# Reading a helical minibinder against a DUF1573 domain: a greasy loop between charges

The residue that gives this site its character is a leucine in a loop of the target, offered to the binder with an isoleucine and a valine on either side. Around that greasy patch sit a proline, a tyrosine, a lysine and two glutamates, so a binder has to satisfy oil and charge within a small area. The target is a DUF1573 domain-containing protein from Flavobacteriales, and the binder is a 69-residue, three-helix minibinder. Every structure and every binding effect below comes from computation, not measurement, and could be mistaken.

Target sequence: MKTIKLSIVALFISTISFAQSAVTKAPSTIAQTKTSAIKWAAETHEFGDIEKGKPVSYEFTFTNTTNETILVTNVKPSCGCTATNYTKTPVKPGEKGTVTATYNAASPGNFHKTVTVTTSEEGAAPKVLIIKGKVIAENAKEGKSVMFK

Starting binder: QRRFMRRVMRIMRRRLRRAAAANGNGDPYFSEDDREQFRAVMRWFDENVGSDAEFRRFRRFFARFLGLQ

Predicted structure:
């Protein structure tokens, strides 16, 4: 257990390792990012009002309109409240793939969540898909009036 | 197909190195979703470029980190 605790505070300074990596990785201007050439049937889905605690899902479909086989290499939701699934196999030209987003609806209120999709397309920017809506808390429906006589 | 294969292999090697570095000791962690994709991609390559020596070396290397059966 030797005073490694002090090294941990000093290891906050070991963010230097991250800074060094970032410095060496920030070389060029971001002149142009190619737009992904795959075609999405929809890029945003509105769930409307949904019940708290009842997960909702939407399946985003794309068509590979490029001349090359592609792979979905990463699908990253903006929060842990969104689960994702996606086509795991390569998608040939003219074929379709999917990315599914499932929102857990645990917190009441409006939500606007993203799912960022990265493919094997060379130089292409990641694609941002959007799910949104409003979680209605069950107790909110009990706004009853006081009984008058 | 070979160009696509090499590109995917480069991407997967990069992901492996990043996962290992994040874990501190070269023991990468991959989610079940990632593991499922890696298996599906390897099966697809087996079916489409399975005799390629470069792919076979990559497959052996990668399997050591994923515990493929």

That leucine is target L71. In the starting model, binder helix 1 lays F4 and V8 against it, while R3 and R7 pair with target E68 and E122. Binder helix 2 brings V41 to L71, W44 to target P90 and K92, and D33, E36, Q37 and A40 to target K88. Each mutant below is compared with the incumbent, the best design at that point.

## Helix 1 over the T69–L71 loop

The first mutant carried F4Q, in binder helix 1. Computed binding was essentially unchanged, so the incumbent stayed. F4 had lain against target T69, I70, L71 and P90; Q4 kept only T69, adding a hydrogen bond to it. Nearby, binder R7 swapped its salt bridge with target E122 for one with E68, and R3 lost its own pairing with E68. A neutral polar side chain can apparently trade greasy contact for hydrogen bonding here at little predicted cost.

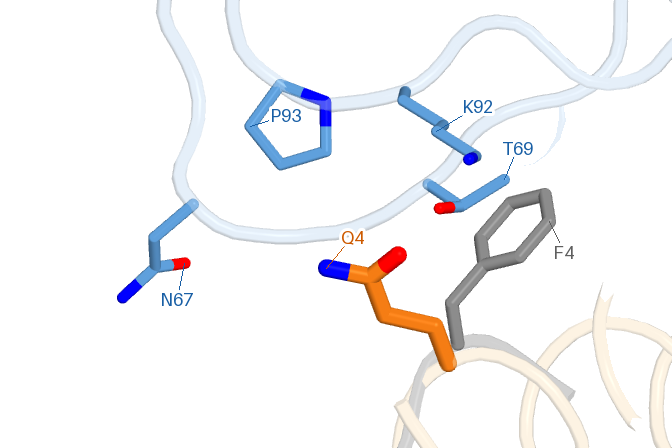
F4Q, with the old binder laid onto the new pose: the old side chain is gray, the new one orange, and target residues including T69 and K92 are blue. Only one of the repeated predictions is pictured each time, with dashes for its possible hydrogen bonds; the discussion ignores those that don't recur across predictions.

Next came R3L, one turn from the start of the same helix. It scored level with the incumbent and was not carried forward. R3 had formed a salt bridge with target E68, whereas L3 made no lasting contact with the target. Binder Q37 picked up contact with L71 in the new model. The likely inference is that this one charge pair contributes little to the prediction.

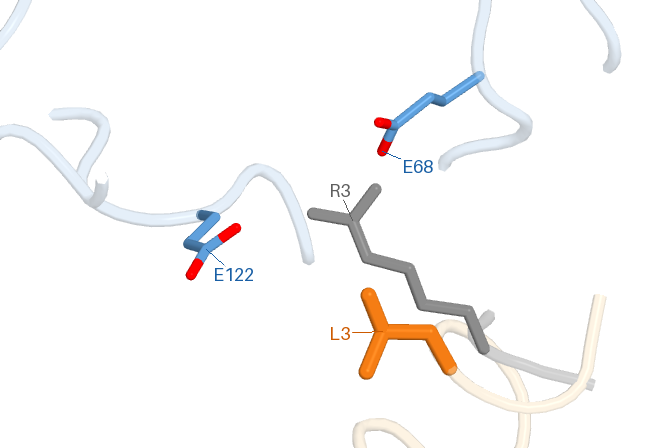
Close-up of R3L, with target residues E68 and E122 drawn.

Another mutant combined F4M, R7L, D33G and A40K. It was strongly disfavored by the calculation, and the incumbent held. In the incumbent, F4 covered the loop, R7 bonded to the backbone of target S120 and paired with E122, D33 paired with target K88, and A40 rested on K88. The mutant gave no trustworthy placement, so its new contacts can't be read. Losing D33's negative charge while adding a lysine at position 40 may have set like charges against K88, but any of the four edits could be to blame.

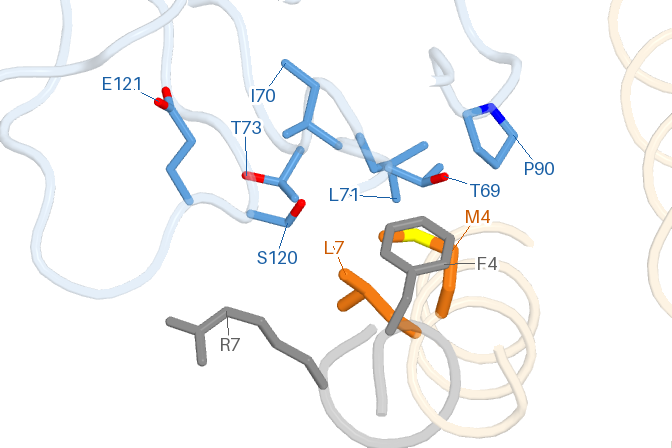
Close-up of F4M and R7L, with target residues including L71, P90 and S120 drawn.

## Helix 2 across T73, Y86 and K88

Q37L changed a residue in the middle of the binder's helix 2. The mutant was predicted to bind more tightly than the incumbent, by a plain margin, and L37 was carried forward. Q37 had bonded to the backbone of target V72 and to the Y86 side chain, and had touched Y86 and K88. L37 gave up those hydrogen bonds and settled against target L71, T73 and K88. Around it, binder D33 gained a hydrogen bond to Y86 and E36 a salt bridge with K88. A nonpolar side chain probably suits the neighborhood of L71 better than an amide.

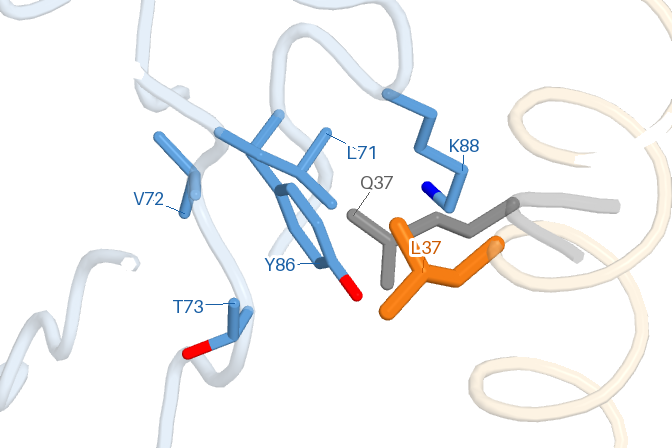
Close-up of Q37L, with target residues L71, V72, T73, Y86 and K88 drawn.

## The S120–E122 loop

R7Y returned to helix 1 of the binder, where R7 faces the second acidic patch of the target. Computed binding fell by a large margin, and the edit was dropped. In the incumbent, R7 bonded to the backbone of target S120 and lay against E122. With Y7 the model could not settle on a reliable pose, so there are no new contacts to compare. One plausible reason is that tyrosine brings no positive charge to a place beside a glutamate.

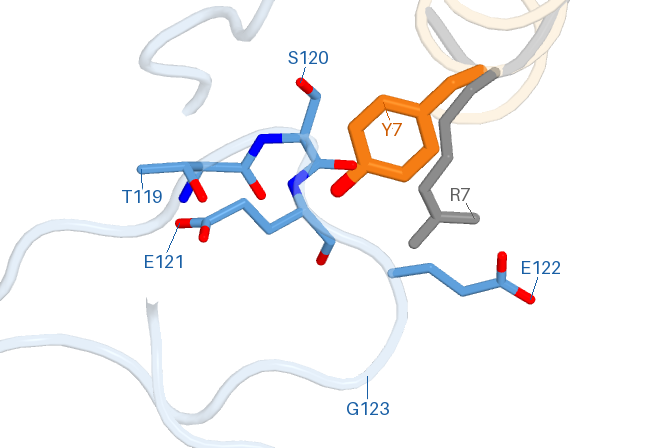
R7Y laid onto the earlier design's pose, with target residues including S120 and E122 drawn.

## Behind the interface

A53P sits in binder helix 3, away from the target. The calculation saw no real difference, and the incumbent stayed. Neither A53 nor P53 had a lasting target contact, and nothing else at the interface changed noticeably.

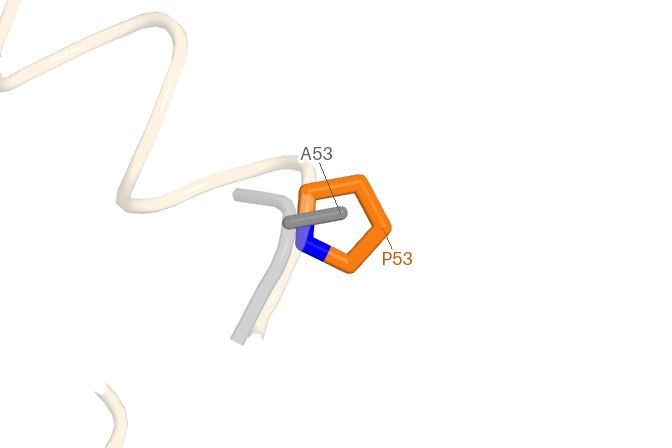
Close-up of A53P, where no target residue is close enough to be drawn.

F38Y was made in helix 2, next door to L37 but not in contact with the target. It scored about even with the incumbent and was left behind. Y38 touched the target no more than F38 had. Binder R15 did gain contact with target T73, without a visible benefit to the prediction.

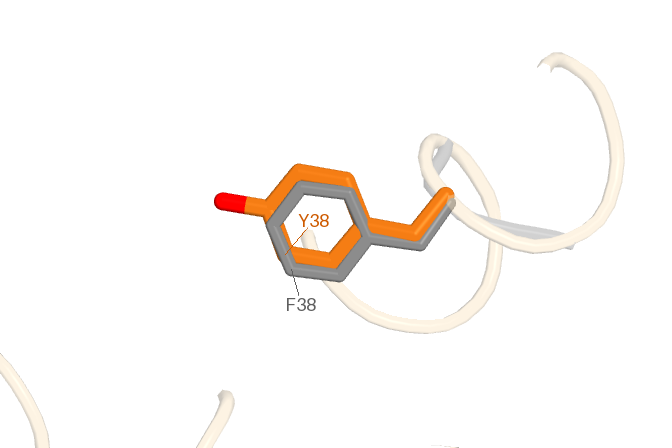
F38Y, with the old binder laid onto the new pose and no target residue close enough to be drawn.

F55Y made the same kind of swap in helix 3. This mutant was favored by the calculation, plainly though not hugely, and Y55 joined the incumbent. Neither the old ring nor the new one reached the target, and no other contact changed. The contacts therefore don't explain the gain.

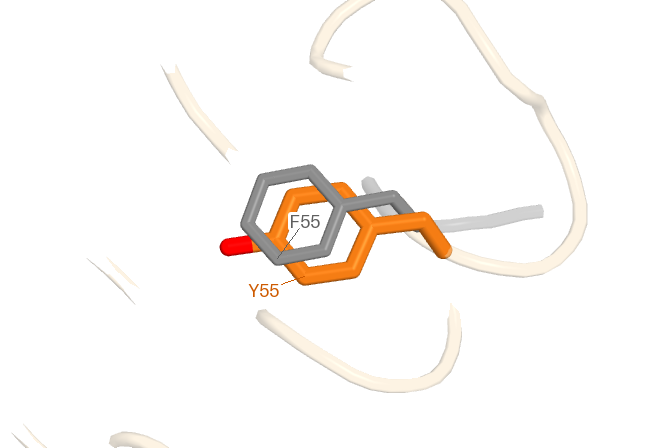
Close-up of F55Y, where no target residue is close enough to be drawn.

## Position 37 again

L37V trimmed the side chain over target T73 and K88. It was predicted to bind more weakly than the incumbent, so L37 remained. V37 touched target L71, Y86 and K88 but lost T73. The model even gained salt bridges from binder R3 to E68 and from R10 to E122, so extra charge pairs did not rescue it. Valine's smaller size may simply fill this spot less well.

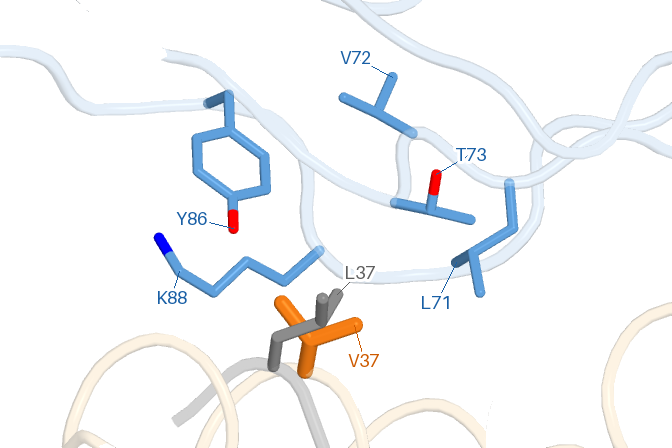
Close-up of L37V, with target residues L71, V72, T73, Y86 and K88 drawn.

## Helix 3 again

F62M replaced another aromatic residue on the binder's third helix. It scored below the incumbent and was discarded. Neither F62 nor M62 had a steady contact with the target, so the interface offers no explanation. The loss of an aromatic ring might matter within the binder itself, but that is a guess.

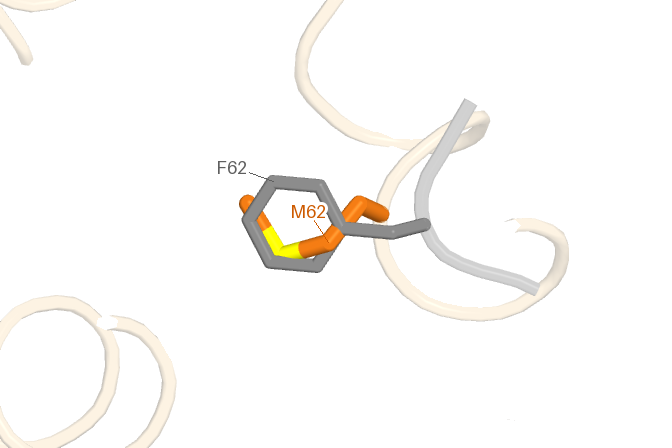
Close-up of F62M, where no target residue is close enough to be drawn.

## The K88 and P90 side

One mutant brought together R7K, D33F, E36Q and W44M. Computed binding went down steeply, and none of the edits was kept. The incumbent's R7 had paired with target E68 and E122, D33 had bonded to Y86 and paired with K88, E36 had also paired with K88, and W44 had covered P90. No dependable pose came out of the mutant. D33F and E36Q together removed both negative charges facing target K88, a likely handicap, though the four edits can't be separated.

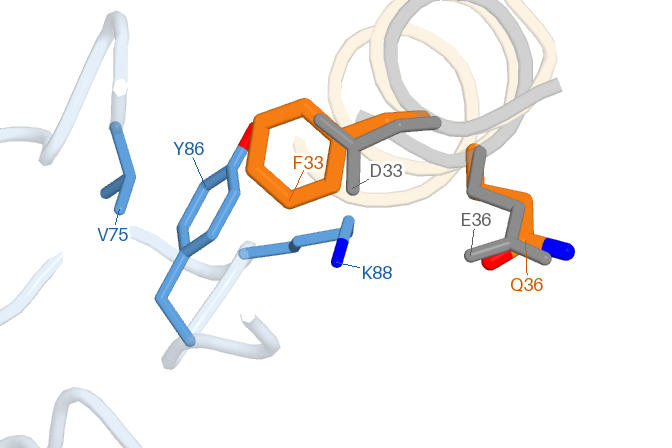
D33F and E36Q laid onto the earlier design's pose, with target residues V75, Y86 and K88 drawn.

Another four-edit mutant held M42L, W44Y and N48E in helix 2, plus G50P in the loop that follows. It scored above the incumbent by a plain margin, and all four edits were carried forward. Only position 44 touched the target: W44 had lain against P90, and Y44 did the same. Positions 42, 48 and 50 had no lasting target contact before or after. Aromatic contact with the proline survived, but nothing here shows which edit earned the gain.

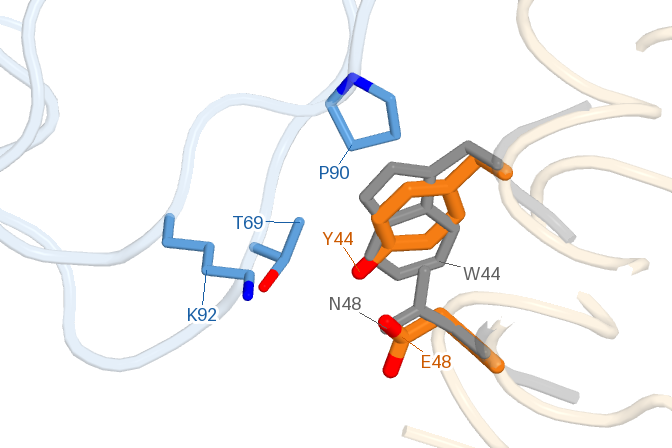
Close-up of W44Y and N48E, with target residues T69, P90 and K92 drawn.

## Charge against the greasy loop

F4E put an acid where binder F4 covered target T69, I70, L71 and P90. The mutant was disfavored by a wide margin, and F4 stayed. The model gave no believable pose, leaving no new contacts to examine. Glutamate's negative charge probably sits badly beside a nonpolar patch with target E68 close by, a problem that neutral glutamine did not share.

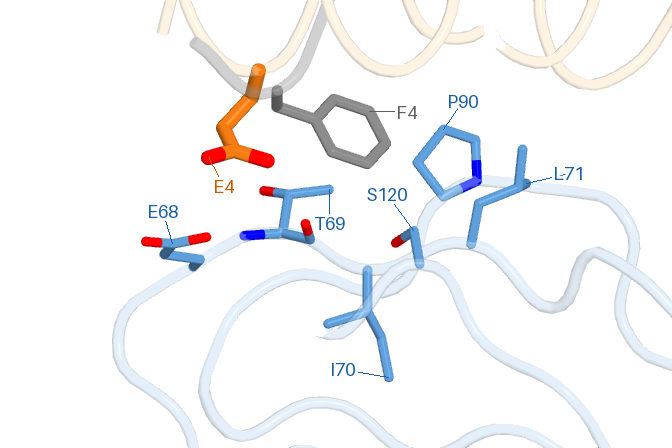
Close-up of F4E, with target residues including E68, I70, L71 and P90 drawn.

R3K, R15H, L37K and V41A were then tried together. The calculation put this mutant far below the incumbent, which was kept. K3 lost the salt bridge with target E68, and H15 lost R15's hydrogen bond to the backbone of T73. K37 bonded to that backbone but gave up L71 and K88, while A41 only grazed L71 and P90. The whole pose shifted, and binder A40 came off K88. A lysine at 37 probably suits a site near K88 poorly, but the blame can't be assigned to one edit.

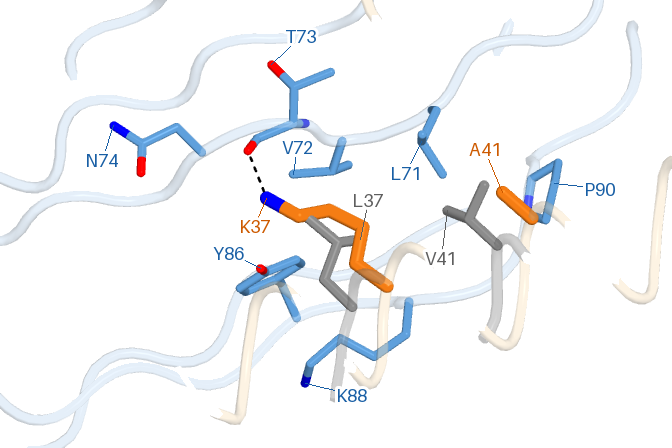
Close-up of L37K and V41A, with target residues including L71, T73, K88 and P90 drawn.

L37Q restored the starting residue in the improved background. Predicted binding dropped sharply, and L37 was retained. Q37 touched target L71 and K88 and bonded to the backbone of V72, but lost T73. Binder D33 lost its hydrogen bond to Y86, and R7 lost both S120 and its salt bridge with E122. New contacts appeared from A40 to T89 and from E48 to K92, without making up the difference. As before, polarity seems a poor match for this spot.

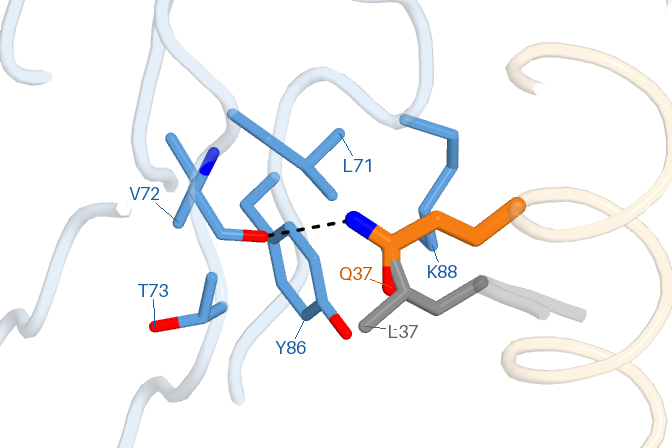
Close-up of L37Q, with target residues L71, V72, T73, Y86 and K88 drawn.

## Back to E122

R7A cut the arginine on helix 1 down to a methyl group. This mutant was predicted to bind more weakly, and R7 stayed. R7 had touched target S120 and E122 and held a salt bridge with E122; A7 barely reached E122. Binder D33 also lost its contact with Y86. Losing the positive charge opposite the glutamate is the simplest reading.

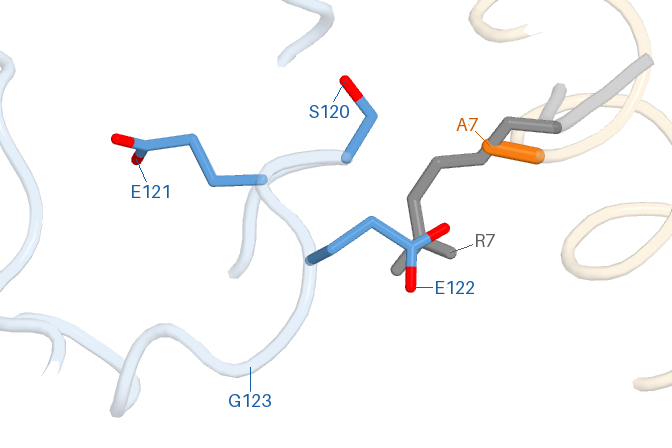
Close-up of R7A, with target residues S120, E121, E122 and G123 drawn.

R7Y was tested again, now in the improved background. It scored far below the incumbent and was rejected. This time a pose could be read: Y7 still touched target S120 and E122, but the salt bridge was gone. Contact alone evidently did not replace the charge. Why tyrosine fared worse than alanine isn't clear from the contacts.

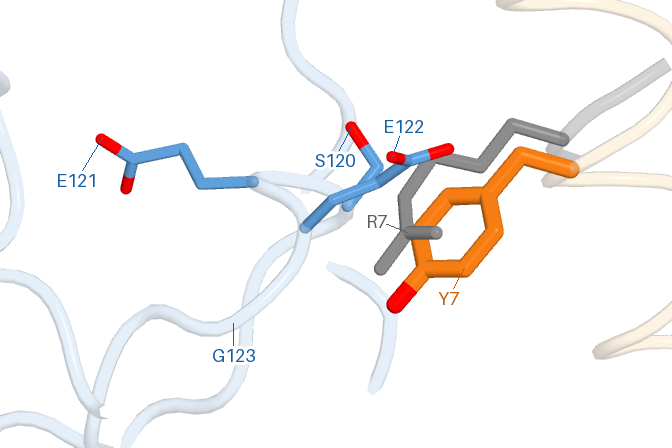
Close-up of R7Y, with target residues S120, E121, E122 and G123 drawn.

## The best design and what this target wants

The best design overall was the mutant that added M42L, W44Y, N48E and G50P to Q37L and F55Y. Its computed binding stood far above that of the starting binder.

Final binder: QRRFMRRVMRIMRRRLRRAAAANGNGDPYFSEDDRELFRAVLRYFDEEVPSDAEYRRFRRFFARFLGLQ

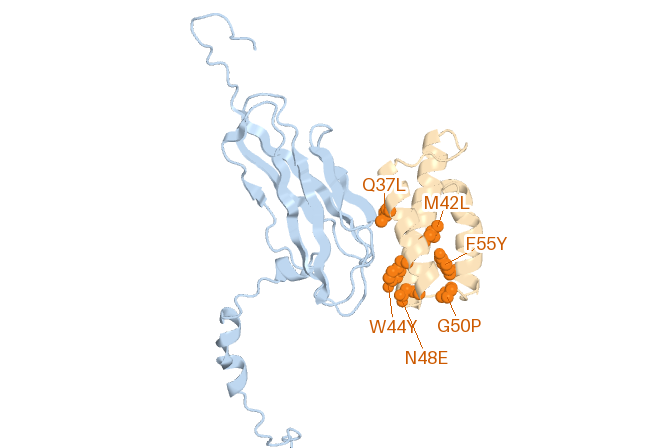
The whole final complex, with the target pale blue, the binder pale orange, and side chains that differ from the start shown as orange spheres.

The clearest lesson concerns binder position 37. The predictions favor leucine there, against target L71, T73 and K88: valine was weaker, glutamine was weaker in both backgrounds, and lysine appeared only in a failed combination.

Position 7 needs an arginine facing target S120 and E122, since alanine and tyrosine both lost ground. Lysine there was tested only alongside other edits, so it remains open. Position 4 should stay uncharged over T69, I70, L71 and P90; phenylalanine and glutamine came out level, while glutamate was strongly disfavored. R3 looks replaceable, given that leucine cost nothing.

Other advice is more tentative. Keeping acids at 33 and 36 near target K88 makes sense, as does a nonpolar V41 against L71, but those positions changed only within combinations. An aromatic residue at 44 fits P90, with both tryptophan and tyrosine making that contact.

Avoid negative charge over the greasy loop, polar replacements at 37, and loss of the positive charge beside E122. Helix 3 also deserves attention: tyrosine at 55 helped and methionine at 62 hurt, though neither touches the target and the contacts can't say why.